# Fitting a nanobody to the strands of a DUF1292 protein

An exposed β-strand poses a double chemical problem. Its backbone offers hydrogen bonds only to a partner that lines up precisely, and the side chains around it must be accommodated in that same alignment. At this site on a DUF1292 domain-containing protein from Eubacterium, greasy residues lie near acidic ones, so a binder has to cover nonpolar surface without leaving polar groups buried and unpaired.

Target sequence: MEQETVFVIMLKNKETGFLEKELGSLNINKNDEYIVNLFVLKEDDGEKLHLRISTDRDVEDWEYGAIFDNYNYDSYGDNVIEIDEIDNDYNPVWEIVIDYDDNLSVVEERVAEILDIHSNELKRVYEEIKDKESEYKND

Starting nanobody (VHH, 117 residues): QVQLVESGGGLVQPGGSLRLSCAASRSTENIYLMGWYRQAPGKERESVASHYSDGSISYADSVKGRFTISRDNAKNTVYLQMNSLKPEDTAVYYCTTLSDERMERSWGQGTQVTVSS

Predicted structure:
Amino acid sequence: MEQETVFVIMLKNKETGFLEKELGSLNINKNDEYIVNLFVLKEDDGEKLHLRISTDRDVEDWEYGAIFDNYNYDSYGDNVIEIDEIDNDYNPVWEIVIDYDDNLSVVEERVAEILDIHSNELKRVYEEIKDKESEYKND
Amino acid sequence: QVQLVESGGGLVQPGGSLRLSCAASRSTENIYLMGWYRQAPGKERESVASHYSDGSISYADSVKGRFTISRDNAKNTVYLQMNSLKPEDTAVYYCTTLSDERMERSWGQGTQVTVSS
């Protein structure tokens, strides 16, 4: 691989929000530009990886709502436990939850798949909304 | 991307001291952690010392009391003062950073430290 980006997985305290310890590292060689951050939370039924992802560019004000309205979550199928929209001032952000695994190559494969799905969905959404500016522009 | 340049390595006798420096190519404002790892021949790379943005510091057990990490944000530089050096400290020492929000890791090219009589 010509280039890879190394992301460190931190355990995050649910109550305080502080990062407690380093659990391992992921090597992401494609679509890493979408990643905002990632961390692990301990839940009653196991450790869960939370992956926050965003757009590959700054969006216009009207695009913000249009992207969320036209994003198709069915693309993920049963590959994620949860995906939620996160309120953010500038660009759309999504938070995805999957099971964490001590075998980090499994986690790397799951994250890579999620990023691929996200990338393709964003490309579709950009095309879908390009003629919808008047529907969302209110000012 | 942050570029890291280490300096200060060399050959030293047991019991001696060395001071490593690592300069970052840009402001460390968005850097959560600056620190040092080392890799001895035939061994895995291991954490030595870490300086977090909140001021907290961690050390590997094998270096506690002998090594001191410090950080100068005005110079975008982290230092590792190594005292009471032992032959088992012989390794290539790598500067590393961890970006604030993304937790993206960057590495320097490394500087050789050799402790030998």

The structures and binding effects described here may be plausible, but all are computed predictions and none is measured. Residues are numbered sequentially along each chain, without an antibody numbering scheme.

The starting nanobody engages mainly through its CDR3 loop. The backbones of its M103 and R105 hydrogen-bond to those of target V8 and V6, respectively, while its R102 and R105 form salt bridges with target D32 and E22. Binder L98 and E104 add packing, as does Y32 from CDR1. Each round is compared with the baseline, the best design up to that point.

## Round 1: R102->N

The swap R102->N in CDR3 gives a predicted loss. The arginine lies against target F7, hydrogen-bonds to the backbone of target D32 and I35, and pairs with the charge of D32. With asparagine, no reliable bound arrangement emerges. Its short side chain may be unable to reach those partners. The starting design remains the baseline.

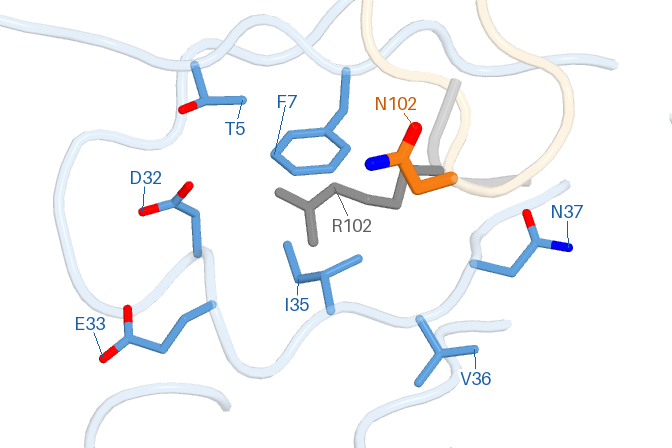
R102->N near target F7, D32 and I35, with the old side chain in gray, the new one in orange and target residues in blue. In every panel, a dashed line is a polar contact in that particular model; the text counts only contacts that most of the models share.

## Round 2: E104->I

Computed binding goes up with E104->I in CDR3. Glutamate rests only on target T5, whereas isoleucine covers both T5 and F7, and the neighbouring binder R102 picks up contact with target V36. A branched hydrocarbon probably suits the aromatic ring better than a carboxylate does, and isoleucine also favors an extended backbone. The swap is carried forward.

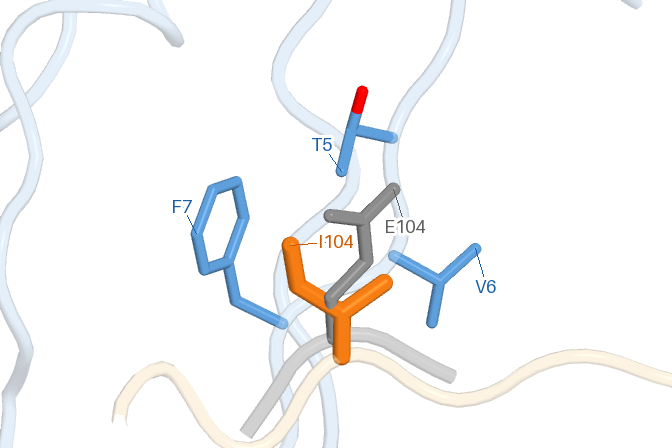
E104->I beside target T5, V6 and F7.

## Round 3: I104->Q + R105->K

Together, I104->Q + R105->K are predicted to be very damaging. In the baseline, binder I104 covers target T5 and F7, while binder R105 lies along target V6 and V8 and reaches the charge of E22. The variant cannot be placed with confidence. Lysine keeps the positive charge but lacks arginine's broad hydrogen-bonding head, and glutamine makes position 104 polar again. Either could be responsible, and neither is kept.

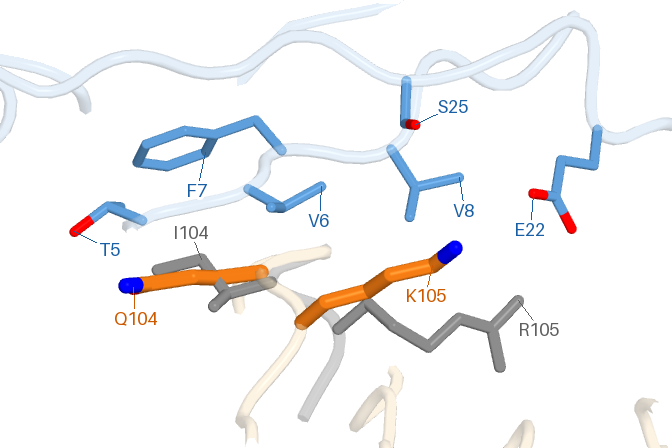
I104->Q + R105->K with target T5, V6, F7, V8 and E22.

## Round 4: S99->D + M103->G

A large predicted loss follows S99->D + M103->G, both in CDR3. Binder S99 has no lasting contact, but M103 pairs with the backbone of target V8 and nestles against target V8, M10 and L19. The variant has no dependable pose. Glycine removes a nonpolar side chain and loosens the backbone, making it the likelier culprit, although the added negative charge may contribute. The baseline stands.

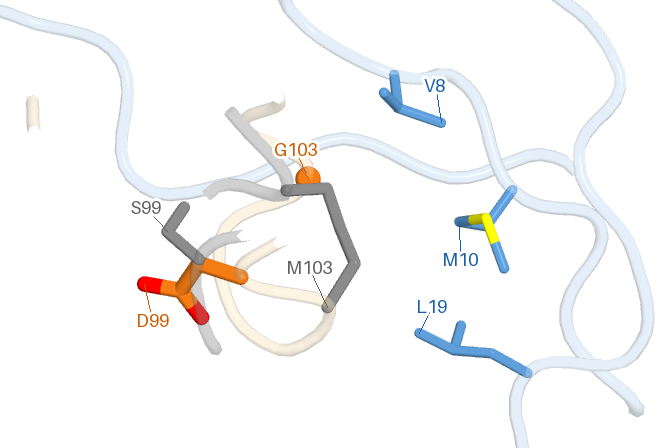
S99->D + M103->G, shown with target V8, M10 and L19.

## Round 5: I104->F + R105->N

With I104->F + R105->N, computed binding goes down sharply. The bound geometry becomes uncertain, so only the old contacts offer clues. Asparagine cannot reproduce the salt bridge to target E22, and phenylalanine may be too bulky for the place isoleucine occupies beside target T5 and F7. The effects cannot be separated, and both swaps are dropped.

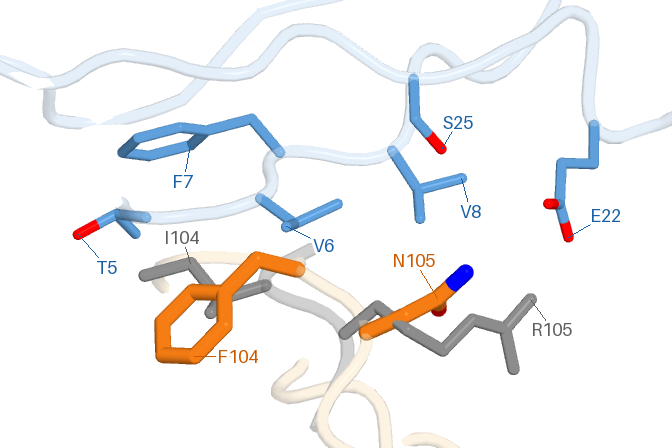
I104->F + R105->N laid onto the earlier design's pose, near target T5, V6, F7, V8 and E22.

## Round 6: Y52->W

The predicted effect of Y52->W in CDR2 is negative. Neither tyrosine nor the larger tryptophan touches the target consistently, so the contacts do not explain the result. The baseline keeps its tyrosine.

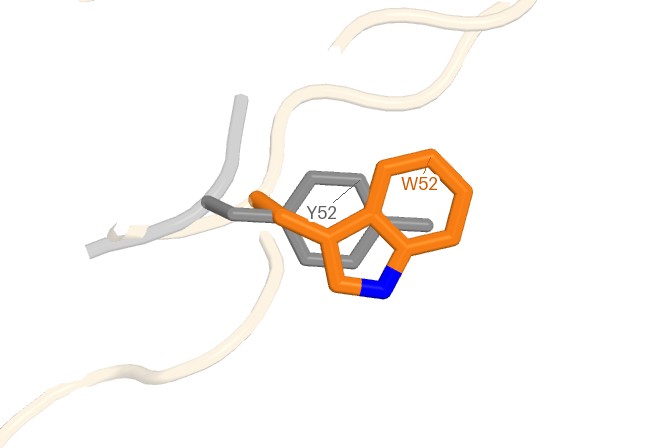
Y52->W, with no target residue close enough to be drawn.

## Round 7: R102->W

R102->W is predicted to be strongly damaging. The baseline arginine fits against target F7 and V36, and the tryptophan variant finds no convincing placement. Nonpolar neighbours do not guarantee room for a ring: this position may need a flexible chain with a polar tip. Arginine stays.

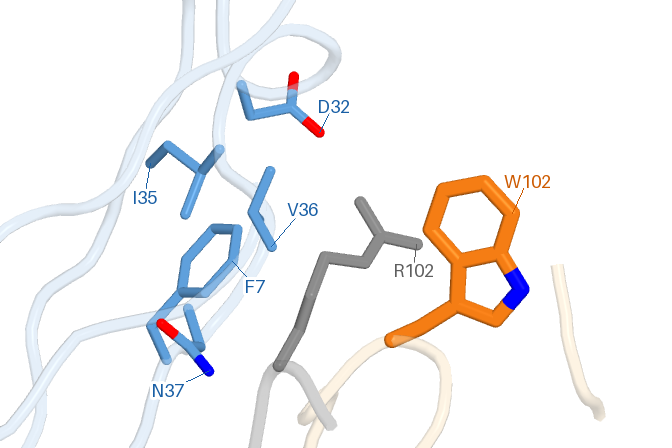
R102->W superimposed on the earlier design's pose, among target F7, D32, I35, V36 and N37.

## Round 8: R105->F

On its own, R105->F brings a large predicted loss. Arginine here combines a backbone hydrogen bond to target V6, packing against V6 and V8, and a salt bridge to target E22. No trustworthy complex is obtained with phenylalanine. A ring could in principle cover the valines but offers the carboxylate no charged partner, which suggests that the arginine's tip matters. The swap is discarded.

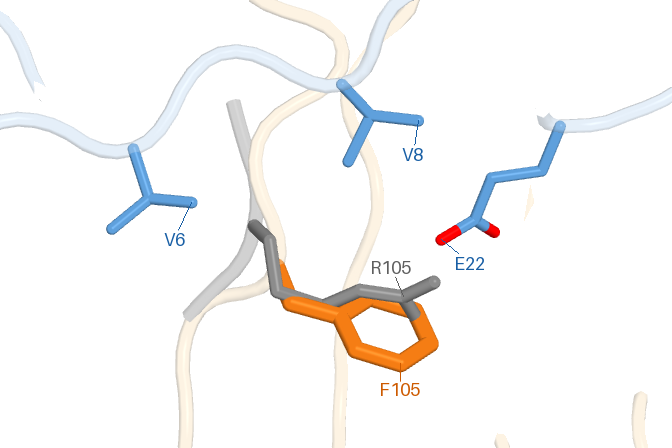
R105->F laid onto the earlier design's pose, beside target V6, V8 and E22.

## Round 9: R102->Q

R102->Q is predicted to be tolerated, with binding about unchanged. Arginine's packing against target F7 and V36 gives way to a glutamine hydrogen bond with the backbone of target I35. Positive charge therefore seems dispensable here. Glutamine is a methylene longer than the asparagine of round 1, so reach may explain their different outcomes. With no clear gain, the baseline retains R102.

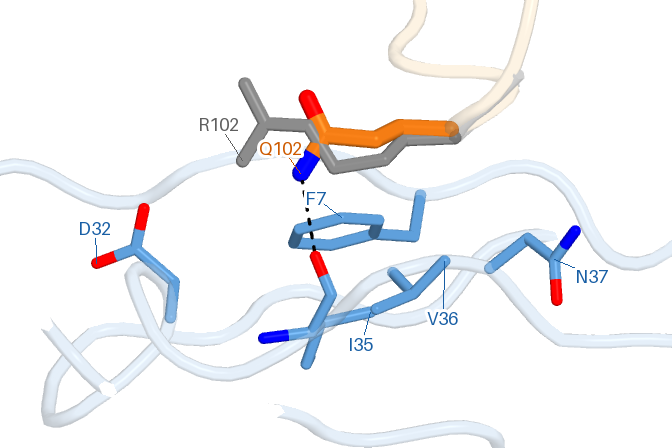
R102->Q among target F7, D32, I35, V36 and N37.

## Round 10: S53->N + L98->I

The pair S53->N + L98->I yields a predicted gain. Binder position 53, in CDR2, has no persistent target contact before or after. In CDR3, isoleucine sits against target V8 as leucine did, and binder Y32 now also reaches target M10. Moving the side-chain branch may let the loops settle more snugly, but neither swap is tested alone. Both enter the baseline.

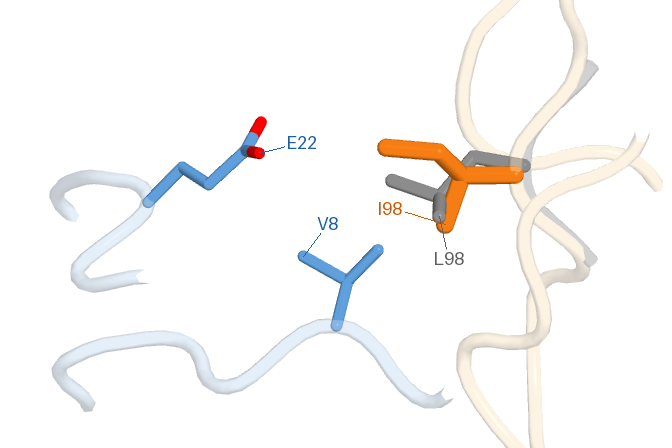
L98->I next to target V8 and E22.

## Round 11: I98->V + R105->N

Computed binding falls steeply for I98->V + R105->N. Both original residues touch target V8, and the arginine also bonds to the backbone of target V6 and pairs with target E22. How the variant would sit is unresolved. Losing the arginine is a plausible cause, given round 8, though the shorter valine may also cost packing. The baseline is unchanged.

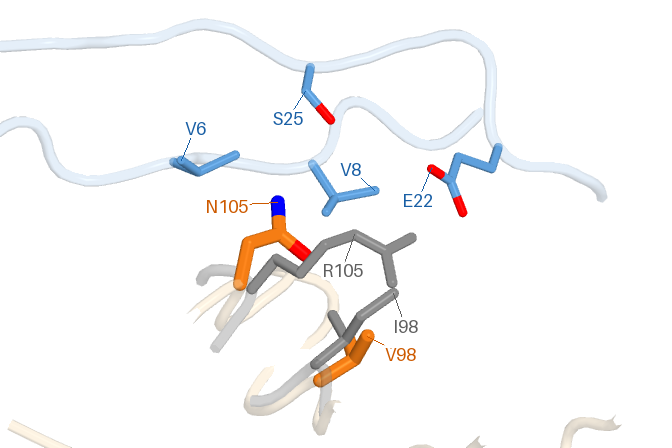
I98->V + R105->N placed on the earlier design's pose, with target V6, V8 and E22.

## Round 12: Y32->I

For Y32->I in CDR1, the predicted effect is strongly negative. Tyrosine spans target M10 and L19, whereas isoleucine reaches only L19. Binder M103 also trades its packing against target V8 for target L38, and binder R102 gains a salt bridge with target D32.

The broad ring may both cover the nonpolar patch and help position CDR3. Notice that a new salt bridge can appear in a design that fares much worse overall. Tyrosine is retained.

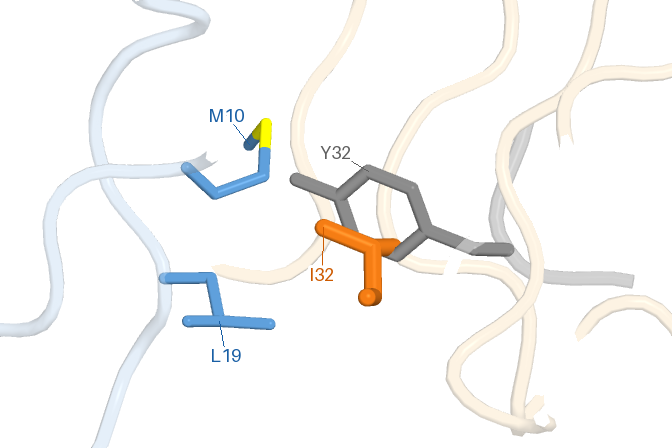
Y32->I beside target M10 and L19.

## Round 13: E101->L + I104->V

E101->L + I104->V, both in CDR3, produce a predicted loss. Binder position 101 only grazes target V36 and N37 with either side chain. Valine keeps isoleucine's contacts with target T5 and F7, and binder R102 gains a salt bridge to target D32. These contacts do not readily explain the loss, although valine may bury less surface. Neither swap is carried forward.

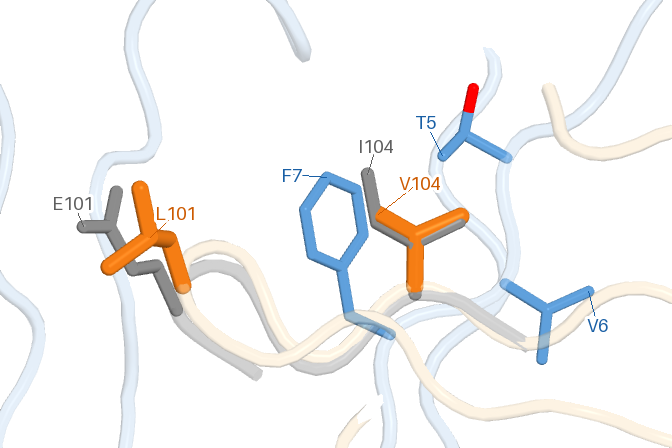
E101->L + I104->V, shown with target T5, V6 and F7.

## Round 14: R105->W

R105->W sends computed binding far down. The baseline arginine bonds to the backbone of target V6, leans on V8 and pairs with E22, while the tryptophan variant has no well-defined pose. As in round 8, aromatic surface appears to be a poor substitute for a long, charged side chain. The baseline holds.

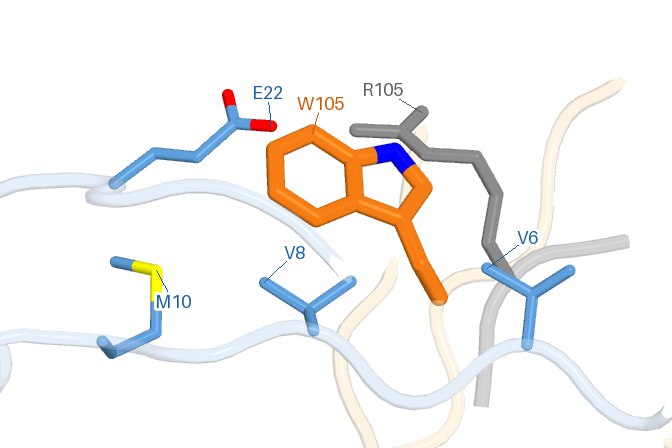
R105->W near target V6, V8, M10 and E22.

## Round 15: Y52->W + M103->W

The combination Y52->W + M103->W is predicted to be advantageous. Binder W103 preserves the backbone hydrogen bond to target V8 and the packing against M10 and L19. It gives up methionine's packing on target V8 but extends to target N37, L38 and F39. Nearby, binder I98 adds contact with target M10 and E22, and binder E101 gains a backbone hydrogen bond to target N37.

Binder W52 still makes no stable contact, and that swap alone is a predicted loss on the earlier baseline of round 6. This points to the broad indole at 103 as the likely source of the gain, though it is never tested alone. Both swaps are carried forward.

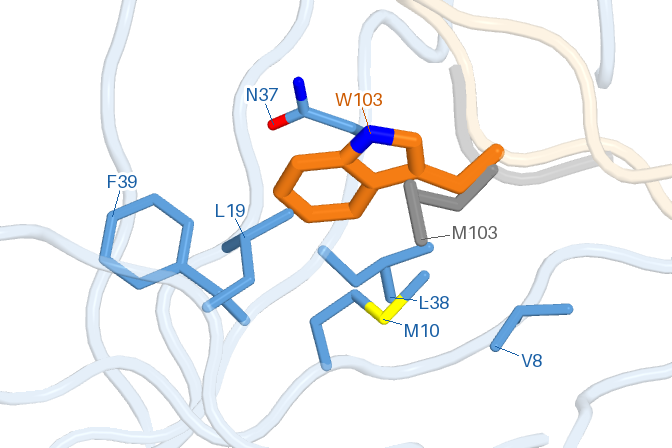
M103->W among target V8, M10, L19, N37, L38 and F39.

## Round 16: T28->L + D100->L

A large predicted loss comes with T28->L + D100->L. Neither binder position, 28 in CDR1 or 100 in CDR3, holds a steady contact before or after, so the contacts leave this unexplained. The polar originals might help shape the loops, but that is conjecture. Both leucines are rejected.

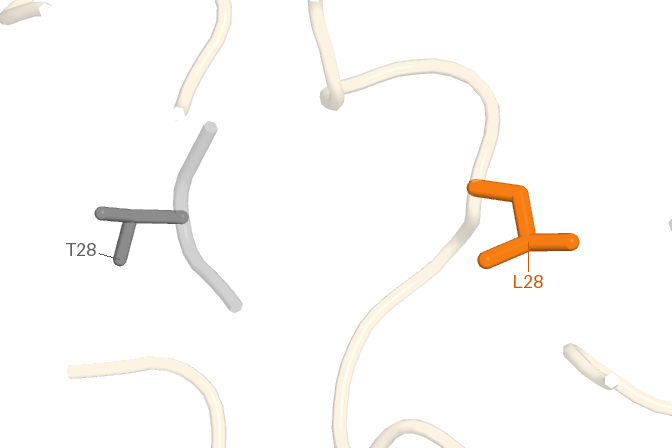
T28->L with the old binder laid onto the new pose and no target residue near enough to be drawn.

## Round 17: Y32->F + R102->F

Y32->F + R102->F has a strongly negative predicted effect. In the baseline, binder Y32 covers target M10 and L19, while binder R102 lies against target F7 and V36 and hydrogen-bonds to the backbone of target D32 and I35. The variant cannot be positioned reliably. A phenylalanine side chain cannot make those hydrogen bonds, and round 7 also argues against a ring at 102, but the lost tyrosine hydroxyl may matter too. Neither swap is kept.

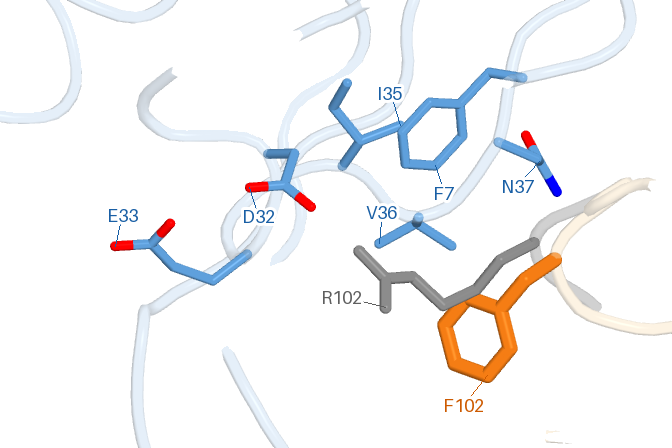
R102->F near target F7, D32, I35 and V36.

## The resulting design

The best design overall is the baseline from round 15, carrying Y52->W + S53->N + L98->I + M103->W + E104->I. It shows a large predicted gain over the start, and its modelled interface is moderately confident.

Final sequence: QVQLVESGGGLVQPGGSLRLSCAASRSTENIYLMGWYRQAPGKERESVASHWNDGSISYADSVKGRFTISRDNAKNTVYLQMNSLKPEDTAVYYCTTISDERWIRSWGQGTQVTVSS

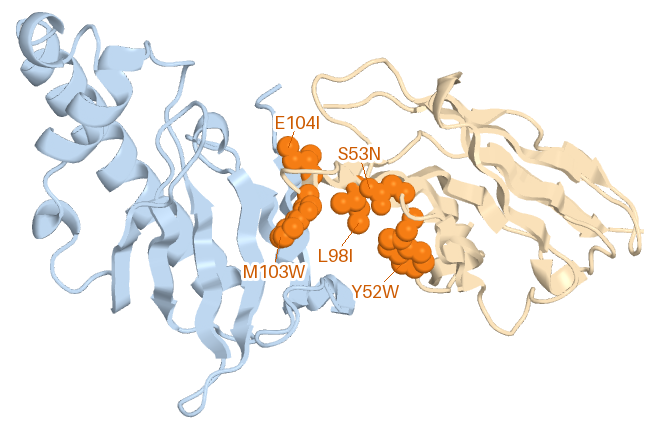
The whole final complex, with the target in pale blue, the binder in pale orange and side chains that differ from the start as orange spheres.

## What this target wants from a binder

The predictions favor a CDR3 whose backbone at 103 and 105 pairs with target V8 and V6, with each side chain matched to its surroundings. At binder 103, the favored design has a large aromatic residue reaching from target M10 and L19 to N37, L38 and F39. At binder 104, nonpolar isoleucine suits target T5 and F7. At binder 105, arginine supplies both packing and a charged partner for target E22.

Binder 102 appears to need length and a polar tip that can reach the target backbone at I35, with arginine and glutamine doing about equally well. Binder Y32 and I98 complete the nonpolar cover around target M10. Binder W52 and N53 are inherited from paired swaps and have no demonstrated benefit of their own.

The predictions argue against aromatic rings at binder 102 or 105, short asparagine at 102, and isoleucine in place of the tyrosine at 32. Paired swaps also cast doubt, less directly, on glycine at 103, lysine or asparagine at 105, and leucines replacing polar loop residues that scarcely meet the target. Added nonpolar bulk is favored where the target offers matching surface and no important polar interaction is given up for it.